# Substitutions at the interface between a minibinder and a chagasin domain protein

## The sequences and the site

The target is a bacterial proteinase inhibitor I42 chagasin domain-containing protein, possibly a single domain of it.

Target sequence: MSVGVPGGYSGWSFDLTSEATGVFREALQGVVGVEYEPFAFATQVVEGVNYSFLAKARPVVPDPQLNVAQVHVFAPLPGQGSPKLEGIEVIQP

Starting minibinder, 85 residues: REDLLERLRRLFVRELARSEDRPFTRSEIKVAFYAFEIYEALDEGDIERAERLLERLKEETKFVRVDSVFTELVKVVAQIVEELR

Folding the sequences together gives this model.
Amino acid sequence: MSVGVPGGYSGWSFDLTSEATGVFREALQGVVGVEYEPFAFATQVVEGVNYSFLAKARPVVPDPQLNVAQVHVFAPLPGQGSPKLEGIEVIQP
Amino acid sequence: REDLLERLRRLFVRELARSEDRPFTRSEIKVAFYAFEIYEALDEGDIERAERLLERLKEETKFVRVDSVFTELVKVVAQIVEELR
Repeated sequence: MSVGVPGGYSGWSFDLTSEATGVFREALQGVVGVEYEPFAFATQVVEGVNYSFLAKARPVVPDPQLNVAQVHVFAPLPGQGSPKLEGIEVIQP
Repeated sequence: REDLLERLRRLFVRELARSEDRPFTRSEIKVAFYAFEIYEALDEGDIERAERLLERLKEETKFVRVDSVFTELVKVVAQIVEELR
């Protein structure tokens, strides 16, 4: 039975939709020390949606070194809760 | 000028049309990051930043496959920067 078995991730989209941007913003509420600006995302359908974002990571310091990060977010089905930050992997350029 | 930026956007979309569930390598992620940064710099008219980023993009491209869409991306980006200089 394939019910509940996650499919593969989509290809990367560099066109940040309002929906994806909202998911990102809500999941990263309260994160401090680094500013993250998403520029790409991919999705995986589960019971909800797993997002994989690529984001610019700018530490909140003078003359910051800009990094790229992969940010994982789970967005529940509508009415089943708020997007949750699952992890951040910083990839130094 | 606007046609060149649209060409760049289409190249990103073509990459997204690939139906493989292979994640990008670290180098491919960096190439995508620098290309997007260059696109934004060019859209803002900041040619000097685009040129600096292009040098970083060219260095990172040495670590991606030669006949990949990422190599084509670098060529397109380099052409756009030269034409807008």

All structures and binding effects described here are computed, and none is measured.

The site combines target strands bearing Phe39, Leu54, Lys56, Val68 and Ile91 with loops bearing Trp12, Phe14, Leu66 and Pro93. The binder lays helix 2 across this largely hydrophobic surface, while helix 1 and the following loop meet target Phe14 and Trp12. Each round makes substitutions in the incumbent, the best design so far, and is judged against it.

## Round 1: F33I+E40N

In this binder, F33I+E40N lowers predicted affinity. In helix 2 of the incumbent, Phe33 lies against target Phe39, Lys56, Leu66, Val68 and Pro93. Binder Glu40 forms a salt bridge with target Lys56, despite the like charge of target Glu37 nearby.

The variant has no reliable modelled pose. Isoleucine may cover less surface than the ring, and asparagine lacks the charge for a salt bridge, but their effects cannot be separated.

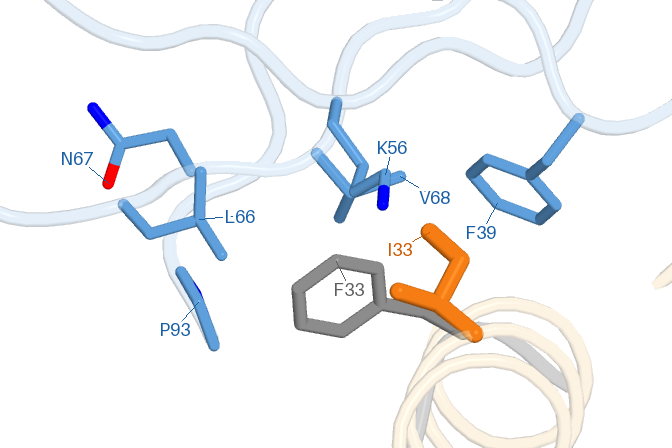
F33I is overlaid on the earlier pose near target Phe39, Leu66, Val68 and Pro93, with the old side chain gray, the new one orange and target residues blue. Each close-up shows one of several predicted models, with close polar atoms joined by dashes; only those that persist from model to model count as bonds in the text.

## Round 2: R18Y+E37R

Predicted affinity after R18Y+E37R is reduced. Binder Arg18, in helix 1, has no lasting contact with the target, whereas binder Glu37, in helix 2, rests against target Lys56 and pairs with its charge. Arginine at 37 would turn that attraction into repulsion. This is a plausible cause, although the variant cannot be placed with confidence.

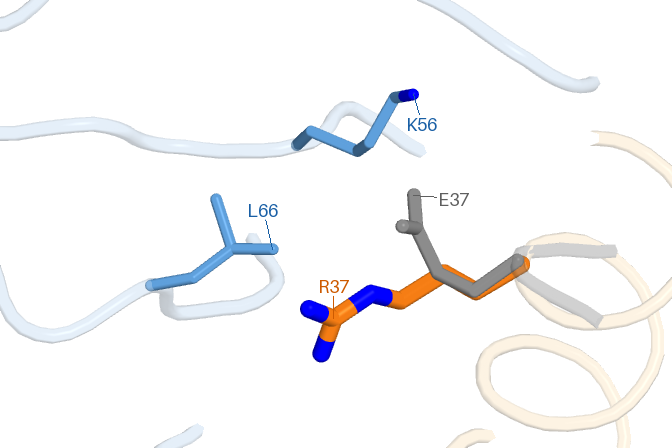
E37R is overlaid on the earlier pose beside target Lys56 and Leu66.

## Round 3: F12M+R26K+K30R

In the modelled complex, F12M+R26K+K30R binds less favorably than the incumbent. Binder Phe12, in helix 1, originally meets target Phe14. In helix 2, Arg26 and Lys30 lean on target Ile91, and Lys30 also touches target Pro93 and hydrogen-bonds to the backbone of target Gln92. The substitutions preserve charge, so altered shape may be the difficulty, but no dependable pose is available to show it.

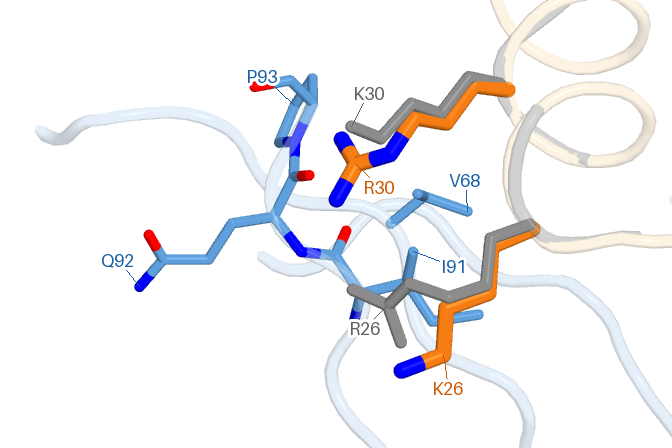
K30R and R26K are overlaid on the earlier pose near target Ile91, Gln92 and Pro93.

## Round 4: L16F+F24Y

L16F+F24Y is expected to lower affinity. Leu16 in binder helix 1 contacts target Phe14, and Phe24 in the binder loop contacts target Trp12. A bulkier ring at 16 could crowd its neighbors, and a hydroxyl at 24 could be costly to bury. The variant's placement is too uncertain to test either idea.

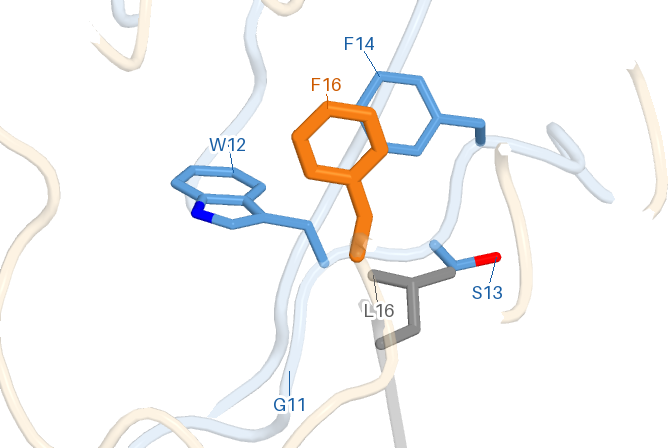
L16F is overlaid on the earlier pose beside target Gly11, Trp12, Ser13 and Phe14.

## Round 5: L16R+F24M

For L16R+F24M, the prediction is little change in binding. Binder Arg16 gives up the leucine's contact with target Phe14 and only grazes target Gly11, while binder Met24 retains target Trp12 and also reaches Leu54. Binder Lys30 loses its hydrogen bond to target Gln92. Gains and losses may roughly cancel, and the starting design remains the incumbent.

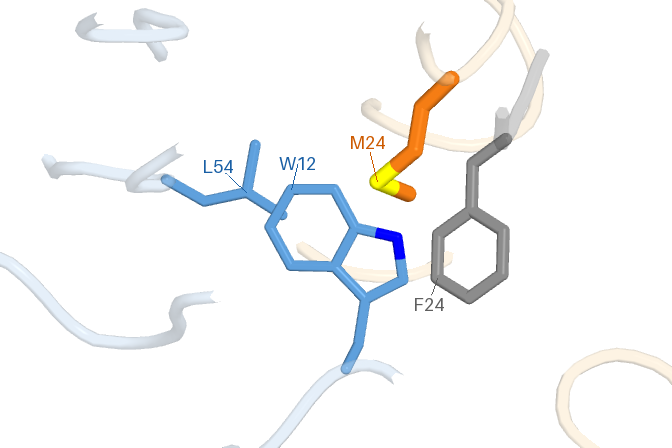
F24M is shown with target Trp12 and Leu54.

## Round 6: R26K+K75R

The effect of R26K+K75R is to lower predicted affinity. Binder Lys75, in helix 4, makes no persistent target contact, so suspicion falls on position 26, where lysine may cover target Ile91 less well than arginine does. R26K is again accompanied by another change, however, and the new contacts are unresolved.

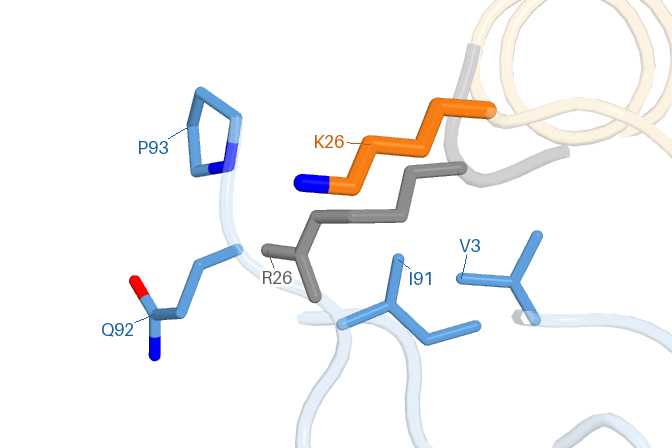
R26K is shown with target Val3, Ile91, Gln92 and Pro93.

## Round 7: L16M+D21T+F36E

Computed affinity after L16M+D21T+F36E is improved. Binder Met16 loses the leucine's contact with target Phe14, and Thr21 in the binder loop loses the aspartate's faint contact with target Gly8 and Tyr9. In helix 2, Glu36 keeps target Phe39 but releases Phe14. The hydrogen bond from binder Lys30 to target Gln92 also disappears.

These losses do not explain the gain. All three substitutions pass into the new incumbent.

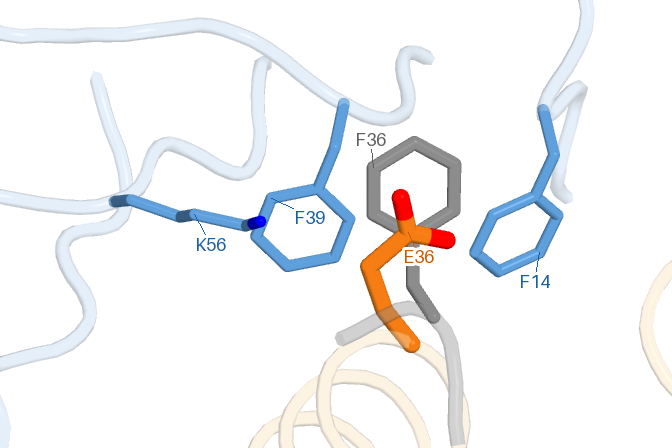
F36E is shown with target Phe14, Phe39 and Lys56.

## Round 8: F12W+K30H+F33H

In simulation, F12W+K30H+F33H binds far less favorably than the incumbent. Binder Phe12 has no stable target contact by this stage, but Lys30 rests on target Ile91, and Phe33 on target Phe39, Leu66, Val68 and Pro93. A smaller, more polar histidine probably suits the hydrophobic patch around position 33 poorly, although no trustworthy pose emerges.

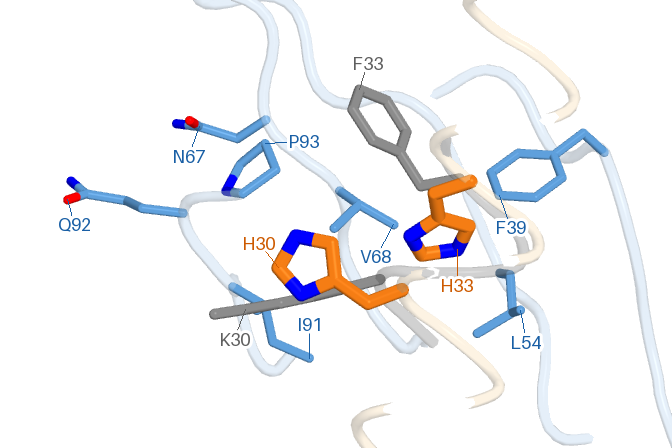
F33H and K30H are overlaid on the earlier pose near target Phe39, Val68, Ile91 and Pro93.

## Round 9: I29S+A32S

I29S+A32S is expected to lower affinity sharply. In binder helix 2, Ile29 nestles among target Leu54, Val68, Gln70 and Ile91, while Ala32 touches target Trp12. The serines would remove hydrophobic bulk at 29, bring hydroxyls to a nonpolar surface and perhaps weaken the helix. The model finds no convincing arrangement for the complex.

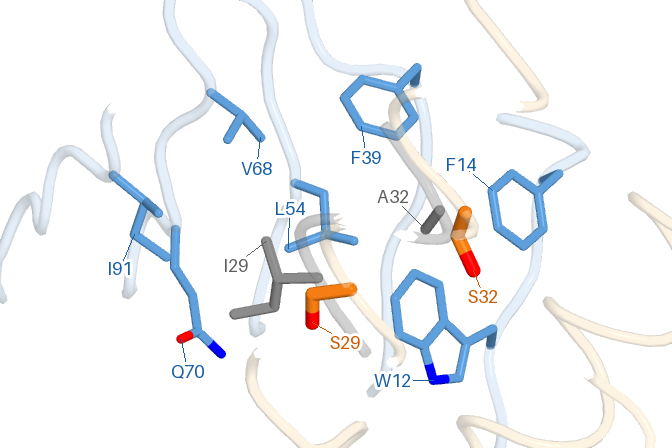
I29S and A32S are overlaid on the earlier pose near target Trp12, Leu54, Val68 and Ile91.

## Round 10: F24L+E36H

For F24L+E36H, the prediction is better binding. Binder Leu24 keeps the loop against target Trp12, though it drops the phenylalanine's contact with target Ala42. Binder His36 reaches target Phe14 and Lys56 as well as Phe39, the glutamate's only partner. The pose shifts, and binder Phe33 regains target Lys56.

Fuller packing around position 36 may contribute, but neither substitution is tested alone. Both are carried forward.

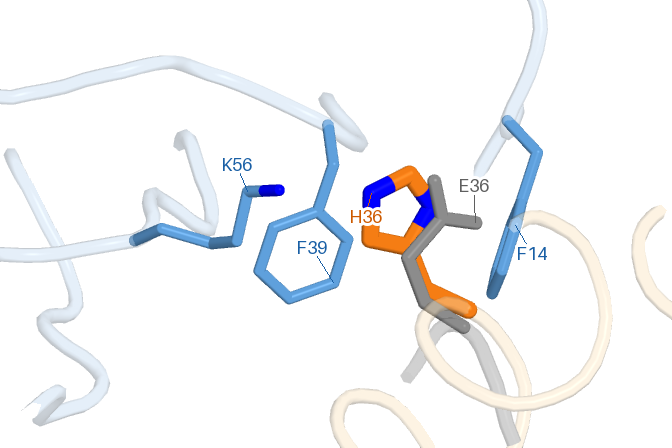
E36H is shown with target Phe14, Phe39 and Lys56.

## Round 11: R9F+K30R+Y34M

In this binder, R9F+K30R+Y34M greatly lowers predicted affinity. Arg9 in the incumbent's helix 1 forms a salt bridge with target Asp15, which phenylalanine cannot replace. In helix 2, Lys30 lies along target Ile91 and Pro93, and Tyr34 brushes that proline. Lost charge pairing and disturbed packing could both matter, but the variant's pose is indeterminate.

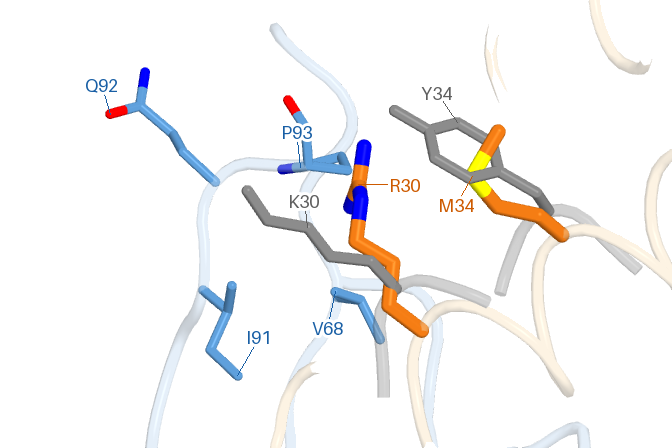
K30R and Y34M are overlaid on the earlier pose near target Ile91, Gln92 and Pro93.

## Round 12: I29K+K30A

Modelled affinity after I29K+K30A is much reduced. Lysine at binder position 29 would put a charge where isoleucine fits against target Leu54, Val68 and Ile91. Alanine at 30 would remove the long aliphatic stem that covers target Ile91 and Pro93. Without a credible new pose, both explanations rest on the incumbent's contacts.

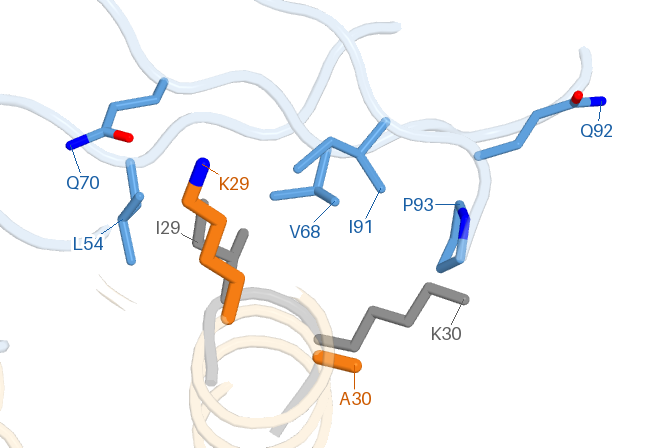
I29K and K30A are overlaid on the earlier pose near target Leu54, Val68, Ile91 and Pro93.

## Round 13: M16L+H36T

In the computed complex, M16L+H36T binds far less favorably than the incumbent. Binder Met16 now contacts target Trp12, and binder His36 spans target Phe14, Phe39 and Lys56. Restoring leucine at 16 may sacrifice methionine's flexible reach, and threonine may replace the ring's packing poorly. The variant is not reliably positioned, so the cause stays open.

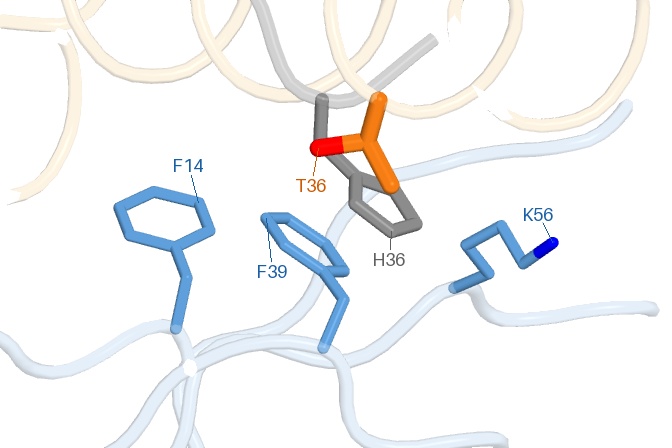
H36T is shown with target Phe14, Phe39 and Lys56.

## Round 14: V13F+H36V

V13F+H36V is expected to raise affinity greatly. In binder helix 1, Phe13 reaches target Phe14, whereas valine had no regular partner. Binder Val36 keeps target Phe14 and Phe39 while releasing Lys56. Binder Ala17 also settles against target Phe14, although binder Met16 leaves target Trp12 and binder Phe33 leaves target Lys56.

The pair appears to build a better hydrophobic enclosure around target Phe14. Valine resembles the threonine of round 13 with a methyl in place of the hydroxyl, but the accompanying substitutions differ, so the contrast cannot be assigned to position 36. The variant becomes the incumbent.

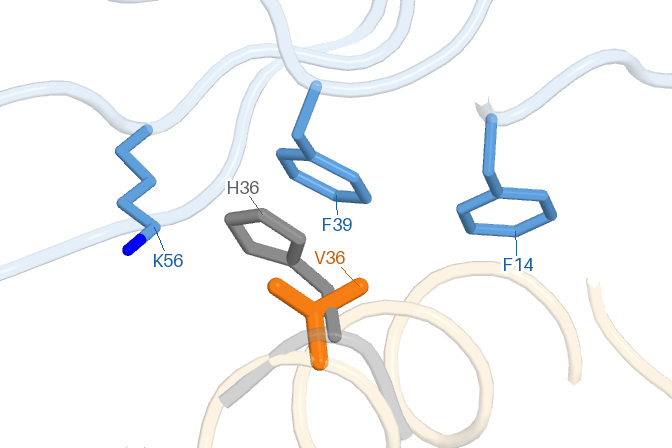
H36V is shown with target Phe14, Phe39 and Lys56.

## Round 15: F13N+R22K+A32V

For F13N+R22K+A32V, the prediction is worse binding. Binder Asn13 trades ring packing on target Phe14 for a hydrogen bond to that residue's backbone. Lys22 in the binder loop loses the arginine's glancing contact with target Trp12, while binder Val32 touches target Phe14 as alanine did.

Binder Met16 recovers target Trp12, but binder Ala17 loses both its backbone hydrogen bond with that tryptophan and its contact with target Phe14. The new polar bond seems insufficient to repay these losses.

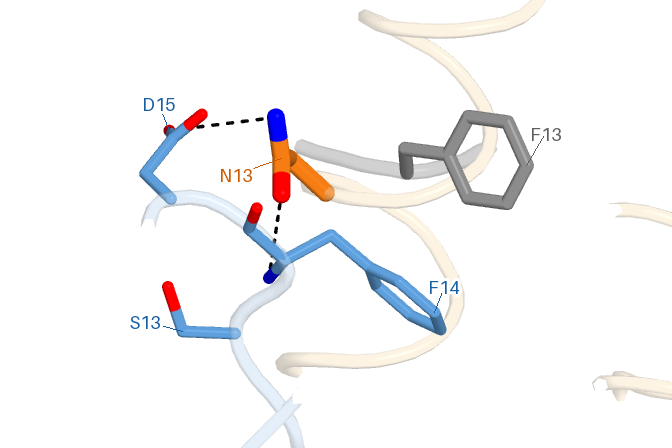
F13N is shown with target Ser13, Phe14 and Asp15.

## Round 16: L24R+K30M

The effect of L24R+K30M is a large fall in predicted affinity. Arginine introduces a charge where binder Leu24 rests on target Trp12. Methionine could in principle cover target Ile91 and Pro93 as binder Lys30 does, but it lacks the charged tip. No well-defined pose shows which change is more costly.

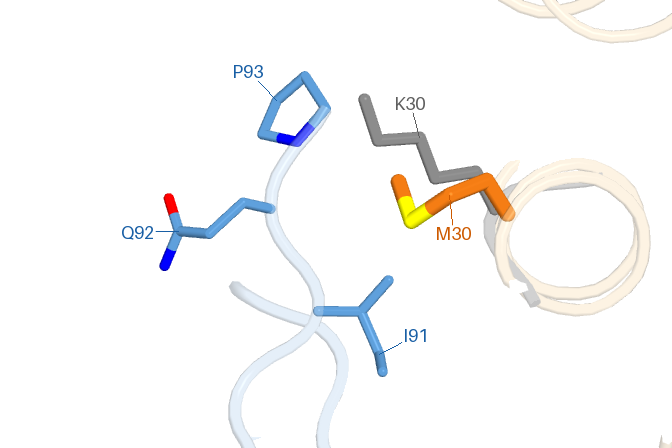
K30M is shown with target Ile91, Gln92 and Pro93.

## Round 17: K30G+E40D

Expected affinity after K30G+E40D is sharply reduced. Glycine at binder position 30 removes the side chain that meets target Ile91 and Pro93, and it tends to destabilize helices. Aspartate keeps the charge of binder Glu40 but may be too short to pair well with target Lys56. The variant's uncertain placement leaves both ideas unconfirmed, and the incumbent stands.

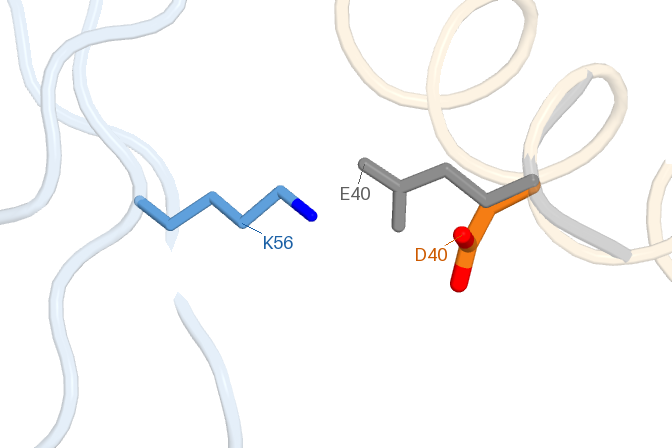
E40D is overlaid on the earlier pose beside target Lys56.

## The final design: V13F+L16M+D21T+F24L+F36V

The best design is the variant from round 14, which has a confidently modelled interface and is predicted to bind far better than the starting design.

Final sequence: REDLLERLRRLFFREMARSETRPLTRSEIKVAFYAVEIYEALDEGDIERAERLLERLKEETKFVRVDSVFTELVKVVAQIVEELR

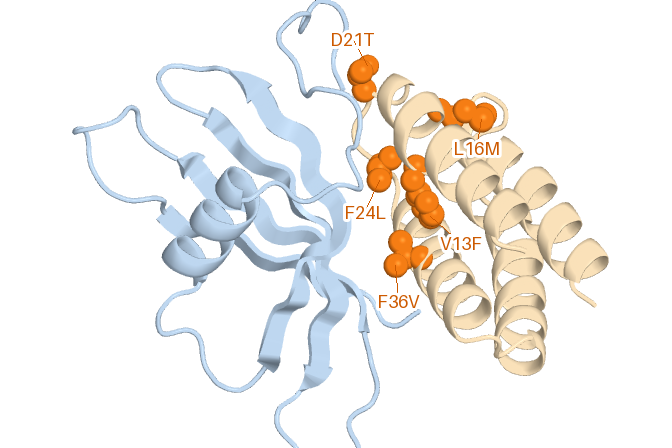
The whole final complex is shown with the target pale blue, the binder pale orange and the side chains that differ from the start as orange spheres.

## What the target asks of a binder

The predictions favor a hydrophobic face on binder helix 2. Isoleucine at 29 fits target Leu54, Val68, Gln70 and Ile91, and phenylalanine at 33 covers target Phe39, Leu66, Val68 and Pro93. Binder Arg26, Lys30 and Tyr34 extend this packing across the target's Ile91 and Pro93 edge.

They also favor enclosing target Phe14 with an aromatic ring at binder position 13 and small nonpolar residues at 17, 32 and 36, although glutamate and histidine at 36 appear in earlier improvements too. Target Trp12 takes packing from binder Leu24 and a backbone hydrogen bond from binder Ala17. At the margins, binder Glu37 and Glu40 pair with target Lys56, and binder Arg14 with target Asp15.

The predictions disfavor polar or charged replacements at binder positions 13 and 29, arginine at 24, loss of the phenylalanine at 33, and disruption of the glutamates facing target Lys56. Every variant that replaces binder Arg26 or Lys30 also fares worse, even when charge is conserved. Because the substitutions always come in groups, these preferences are inferences from combinations, best supported where the same position recurs with the same outcome.